# Side-chain changes in a nanobody against an E. coli adenylyltransferase/cytidyltransferase family protein

This site on an Escherichia coli adenylyltransferase/cytidyltransferase family protein mixes aromatic and aliphatic side chains with charges of both signs. A binder has to cover the greasy parts without burying polar groups unpartnered. All structures and binding outcomes here were predicted from a modeled interface, not measured.

Target: MKRFVTGLVVGKFAPLHCGHERLINTALAQCEELFIISYSVPEMPDCEPEKRLTWLQVRFPRATVLVLTPELIARYNFPAIPHNDADADIHRHYVATLCLQ

Starting nanobody: QVQLQESGGGLVQPGGSLRLSCAASGRISSKYLFSWFRQAPGKEREFVAVANRSEVFRFYADSVQGRFTVSRDDAKNTVYLQMNSLKPEDTAVYYCAILDTTPVRGYKEYWGQGTQVTVSA

In silico complex, binder last:
Amino acid sequence: MKRFVTGLVVGKFAPLHCGHERLINTALAQCEELFIISYSVPEMPDCEPEKRLTWLQVRFPRATVLVLTPELIARYNFPAIPHNDADADIHRHYVATLCLQ
Amino acid sequence: QVQLQESGGGLVQPGGSLRLSCAASGRISSKYLFSWFRQAPGKEREFVAVANRSEVFRFYADSVQGRFTVSRDDAKNTVYLQMNSLKPEDTAVYYCAILDTTPVRGYKEYWGQGTQVTVSA
Repeated sequence: MKRFVTGLVVGKFAPLHCGHERLINTALAQCEELFIISYSVPEMPDCEPEKRLTWLQVRFPRATVLVLTPELIARYNFPAIPHNDADADIHRHYVATLCLQ
Repeated sequence: QVQLQESGGGLVQPGGSLRLSCAASGRISSKYLFSWFRQAPGKEREFVAVANRSEVFRFYADSVQGRFTVSRDDAKNTVYLQMNSLKPEDTAVYYCAILDTTPVRGYKEYWGQGTQVTVSA
């Protein structure tokens, strides 16, 4: 029985590992829809956006995956992606800005 | 494969409201973003709003924040833009777009033909 209509998971997933998979599989079991946002500044070696998109789409075909890139930032005028070292509150605010009005 | 048709544009006075519709035909996965863009005469096309199917992800251009709302009706395969408190600066051709996130490599994008919105006294 699913408890939620929609879920959101955010992370670098650079690389995708078993801890991430457990989290995402738990969310998929609880949600009718799951939206996954992935971003990383700086980009990590061997974990380019195209690779991360492929890993997430292949592993979680029921989820909608959005990997933030300069092209998407420019297309939708999103705020600049916070650096990976930024405080957790900055990342939470960034995600809230993308998901709130 | 996916065709988009906007409707609901027209002439409205400042402070008025309009609701734009975008009917999608063809096969659309459940994994998409839908968006609205606009182009005023002599200007480049600009972003207005984007959301995912469930609307947990949604983002608006600063110039329309608080006045415009995106939504959708899954049963009718239609997305909407509710435009309130319209200003002359909102005069433009409005386009809907869908970004299908299903392709394993990259995304596929579809555009409508546009609907004119004119805000004038």

Numbering is sequential along each chain, not by an antibody scheme. The parent sequence means the best design at that point, and every change is in the binder.

## V50M/T101S

V50 in CDR2 packed against target Y76 and F78, while the backbone of T101 in CDR3 hydrogen-bonded to target Q57. After V50M/T101S, the binder was predicted to bind far more loosely, and the parent stayed. The variant could not be placed reliably. Methionine may have crowded the aromatic rings, but the changes were not separated.

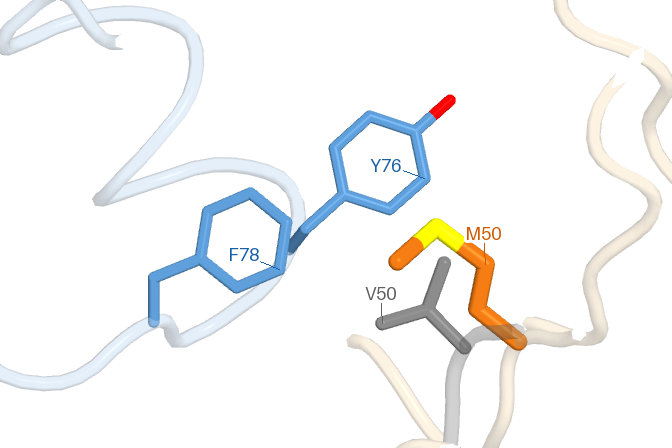
V50M beside target Y76 and F78, with the old side chain gray, the new one orange and target residues blue. Throughout, dashed lines are the polar contacts of just the one model drawn; the text follows the consensus of the predictions, so the two can differ.

## P103R

P103 in CDR3 made a backbone hydrogen bond to target Q57. The predicted binding outcome was a gain, and the variant became the parent. Arginine kept that bond, and binder K31 added one to the backbone of target A63. With no new contact from arginine itself, the cause was unclear; removing proline may have relaxed the loop.

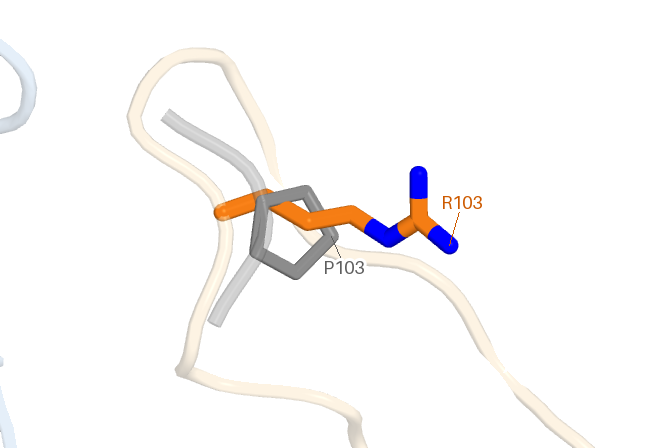
P103R, with no target residue near enough to draw.

## E55G/V56W

In CDR2, E55 had no lasting target contact and V56 touched target T6. For predicted binding, the pair was beneficial, and both were kept. G55 remained out of contact, while W56 spread over target T6, L8, F35 and C99. The broad indole ring plausibly covered hydrophobic surface beyond valine's reach, though glycine could also have helped.

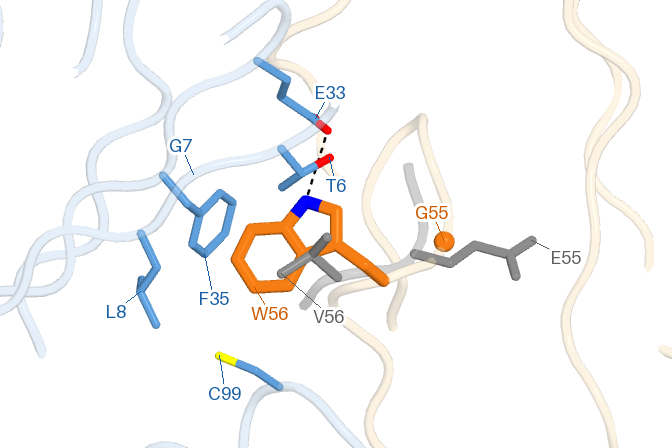
E55G/V56W with target T6, L8, E33, F35 and C99.

## L33Y/R58S

L33 in CDR1 lay against target L66, and R58 in CDR2 grazed target L98 and Q101. The model suggested much lower affinity, so both changes were dropped. Y33 still met L66 and S58 remained peripheral. Despite gains elsewhere, binder N52 lost its hydrogen bond to target E33, and binder F57 left target F35. The bulkier tyrosine may have disturbed neighboring CDR2.

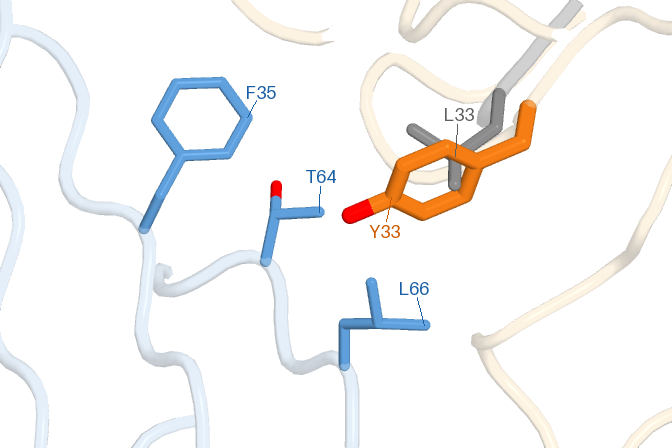
L33Y with target F35, T64 and L66.

## W56V

W56 covered target T6, L8, F35 and C99. The model said that restoring valine weakened the interface, so tryptophan stayed. V56 reached only T6. Because G55 was retained, this variant isolated a benefit from tryptophan, probably its wider hydrophobic coverage.

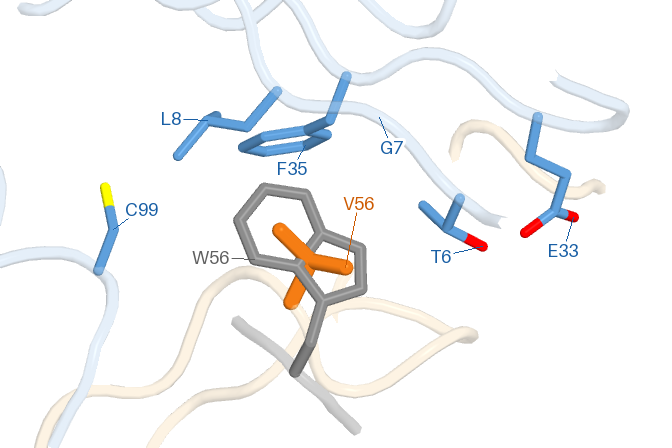
W56V with target T6, L8, F35 and C99.

## L99G/K108D

In CDR3, L99 only brushed target Y76, and K108 had no persistent contact. The short version was better predicted binding, and this became the parent. Neither new residue added a contact, but binder V104 settled onto target P49, E50 and L53. Some contacts lapsed, including binder W56 with target C99 and binder T101 with target Q57. The benefit probably came indirectly, through a reseated CDR3.

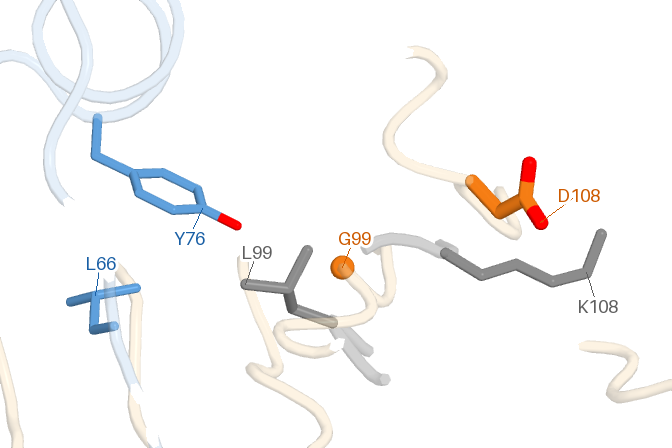
L99G/K108D with target L66 and Y76.

## W56L

W56 now rested on target T6, L8 and F35. After W56L, the binder was predicted to bind more loosely, and the parent was retained. Leucine touched only T6 here, and binder F57 lost target C99. Hydrophobicity alone apparently could not replace a broad, flat ring.

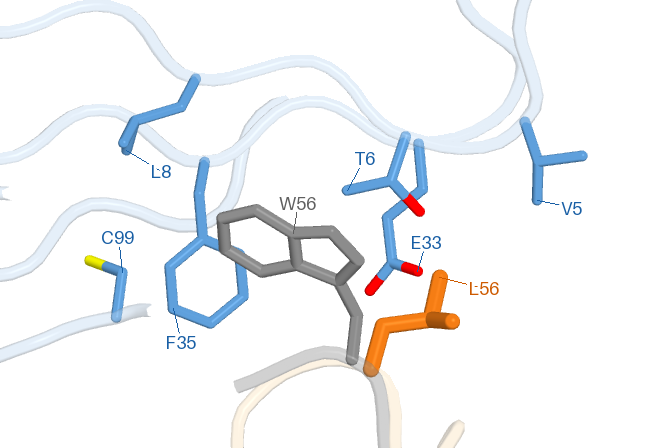
W56L with target T6, L8, F35 and C99.

## E109I

E109 in CDR3 packed against target R75 and formed a salt bridge with it. Relative to the parent, the predicted outcome was a loss, and glutamate stayed. Isoleucine made no stable target contact. Losing the charge pair was the likely cause, since a hydrocarbon cannot complement arginine's positive charge.

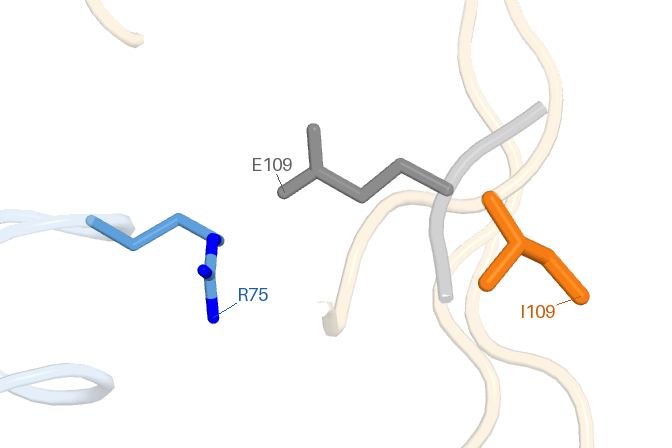
E109I beside target R75.

## W56M/R103M

W56 lay across target T6, L8 and F35, while R103 skimmed target L53. For predicted binding, the pair was very harmful and was discarded. M56 kept T6 and F35 but missed L8, and M103 remained marginal. Flexible methionine may have filled the patch poorly, although removing arginine could also have mattered.

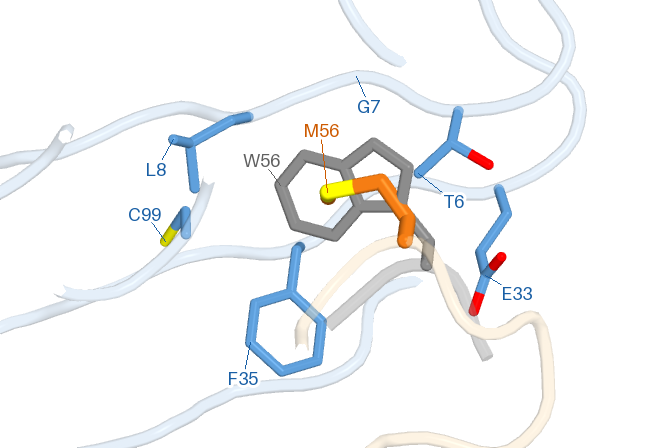
W56M with target T6, L8, F35 and C99.

## S54E/T101D

S54 in CDR2 hydrogen-bonded to target E33, and T101 lightly touched the target around Q57 and T64 to L66. The model put affinity far below that of the parent, which stayed. E54 placed a negative charge beside E33, and binder N52 lost its bond there too. D101 gained a backbone bond to Q57, and binder R105 a salt bridge to target E50. Repulsion was a plausible cause, but the aspartate might also have been costly.

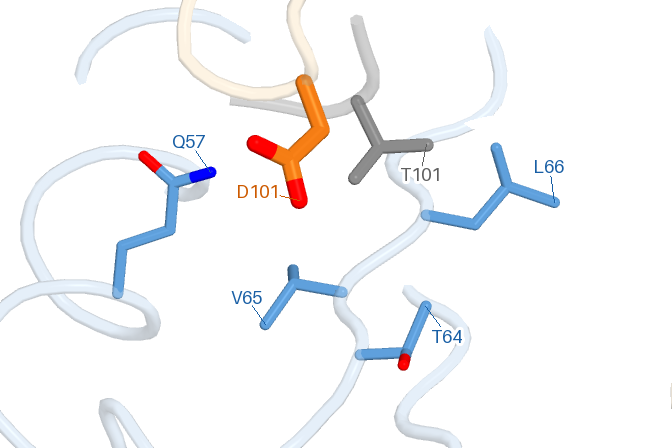
T101D with target Q57, T64, V65 and L66.

## N52P/F57S

In CDR2, N52 hydrogen-bonded to target E33 and touched target F35. F57 nestled among target F35, F78, L98 and C99. The modeled interface weakened, and neither change was kept. P52 met F78 instead, while S57 hydrogen-bonded to the backbone of target T97, L98 and L100. Those bonds apparently did not repay the lost aromatic packing and E33 bond.

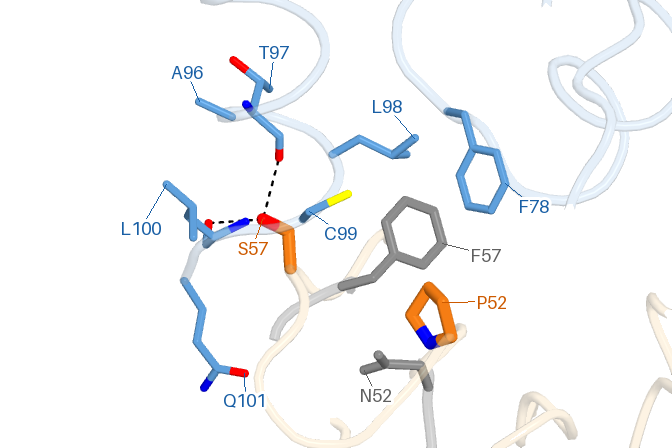
N52P/F57S, with the old binder overlaid on the new pose, near target F78, T97, L98, C99 and L100.

## N52L

N52 engaged both target E33 and F35. The result was worse predicted binding, so asparagine stayed. Leucine still packed on F35, and binder W56 regained target C99, but the E33 bond was gone. Similar in size to asparagine but unable to donate a side-chain hydrogen bond, leucine pointed to the amide as the useful feature.

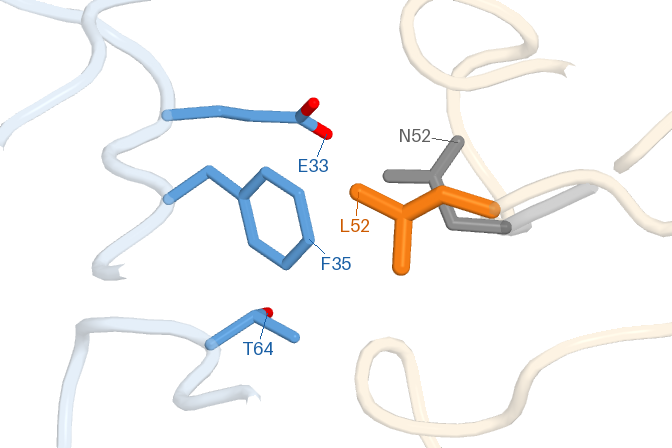
N52L with target E33, F35 and T64.

## F59E/E109L

F59 in CDR2 packed against target F78, P79, L98 and Q101, while E109 paired with target R75. After both changes, the binder was expected to bind far more loosely, and the parent stood. No dependable pose emerged. Putting a charge on a largely nonpolar patch while removing the partner of R75 may have undermined both regions.

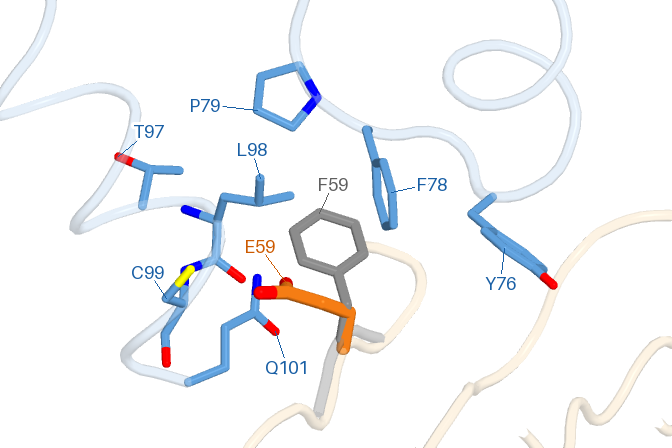
F59E, overlaid on the parent's pose, with target F78, P79, L98 and Q101.

## V50W/R58D

V50 sat against target Y76 and F78, and R58 hydrogen-bonded to the backbone of target Q101. The predicted outcome was a large loss, and the pair was dropped. W50 still touched both rings, but D58 lost contact and the pose shifted. Binder N52 and S54 both let go of target E33. Tryptophan may have acted as a wedge, though the charge reversal at 58 was another candidate.

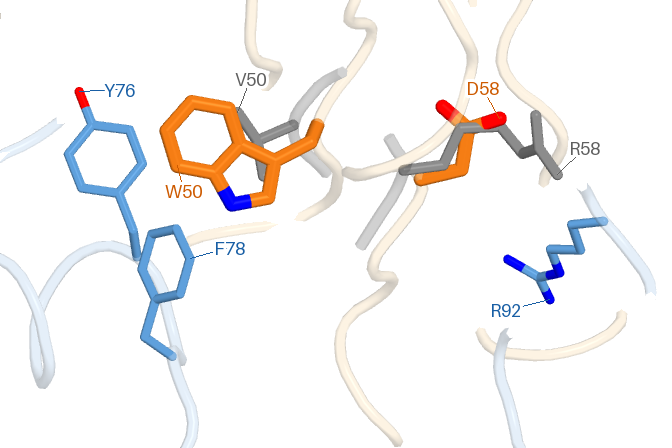
V50W/R58D, with the old binder overlaid on the new pose, near target Y76, F78 and R92.

## F59R/E109F

F59 covered the patch around target F78 and L98, and E109 held target R75. This pair was very harmful to predicted binding and was not kept. R59 still touched F78 and hydrogen-bonded to the backbone of target Y76 and N77, while F109 made no lasting contact. Binder V50 and F57 also lost packing. The new polar contacts apparently could not offset a loosened hydrophobic cluster and a missing salt bridge.

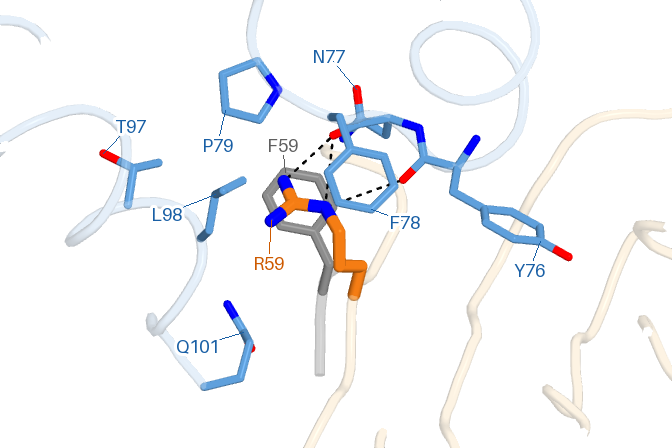
F59R with target Y76, N77, F78, P79 and L98.

## W56L/R103W

W56 contacted target T6, L8 and F35, and R103 only grazed target L53. The model suggested much lower affinity, leaving the parent in place. This time leucine reached the same residues as tryptophan, W103 stayed peripheral, and binder F57 again lost target C99. The drop was larger than with W56L alone, implicating R103W, but the contacts did not explain why.

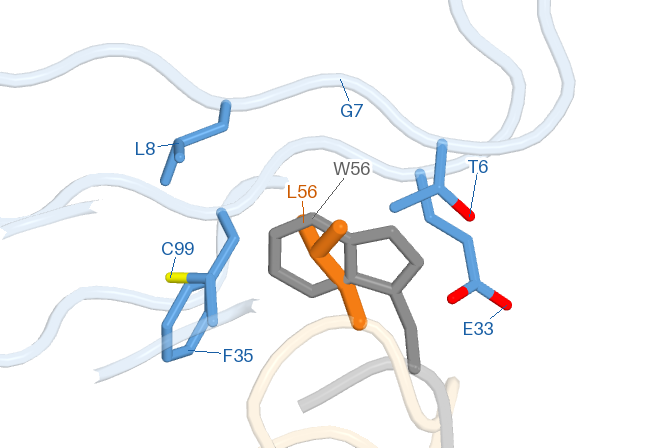
W56L with target T6, L8, F35 and C99.

## S54G/T101D

S54 donated a hydrogen bond to target E33, while T101 made only glancing contacts. The model said the interface weakened greatly, and the parent stayed. G54 hardly reached E33, binder N52 lost its bond there, and D101 again made a backbone bond to target Q57. Both S54 variants disrupted the bonding to E33, but both also carried T101D, so the blame could not be divided.

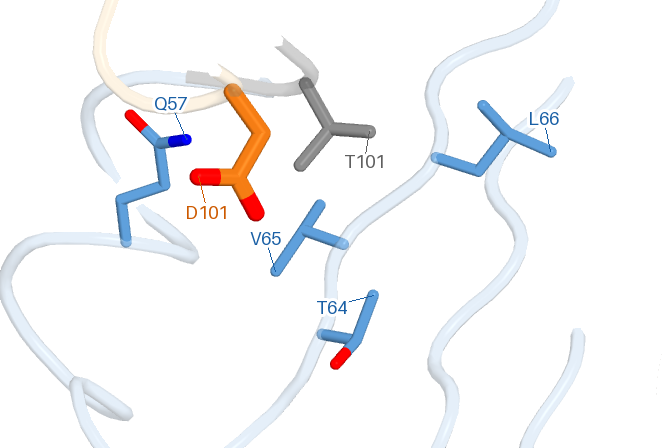
T101D with target Q57, T64, V65 and L66.

## What this target wants from a binder

The best design carried E55G/V56W/L99G/P103R/K108D. It had a confidently modeled interface and was predicted to bind far better than the start.

Final sequence: QVQLQESGGGLVQPGGSLRLSCAASGRISSKYLFSWFRQAPGKEREFVAVANRSGWFRFYADSVQGRFTVSRDDAKNTVYLQMNSLKPEDTAVYYCAIGDTTRVRGYDEYWGQGTQVTVSA

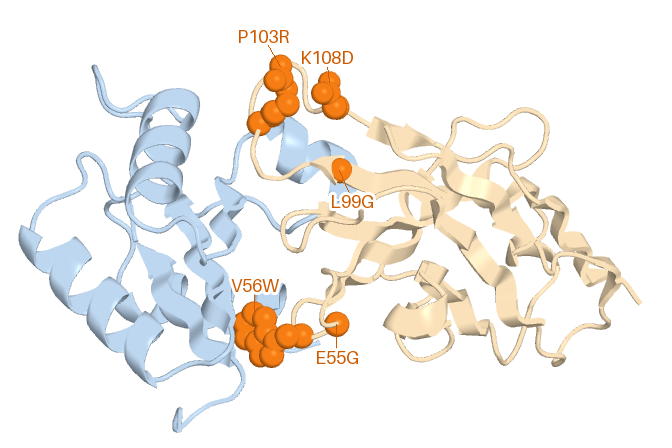
The final complex, with the target pale blue, the binder pale orange and the changed side chains as orange spheres.

The predictions favored a hydrophobic CDR2 surface with specific polar partners around it. The clearest evidence came from single changes: tryptophan at binder 56 over target T6, L8 and F35, asparagine at 52 bonding to target E33, and glutamate at 109 pairing with target R75. Arginine also beat proline at 103, for reasons the contacts left open.

Paired changes gave weaker support for aromatic binder residues at 57 and 59 against target F78 and L98, a compact valine at 50 against target Y76 and F78, and serine at 54 beside target E33. G99 and D108 were favored together, possibly by seating binder V104 on the target helix around P49 to L53.

The predictions argued against shrinking binder W56, or replacing the polar partners of target E33 and R75 with hydrocarbon. More tentatively, they disfavored extra bulk at binder 50, an acid next to target E33, and trading aromatic packing at binder 57 or 59 for hydrogen bonds.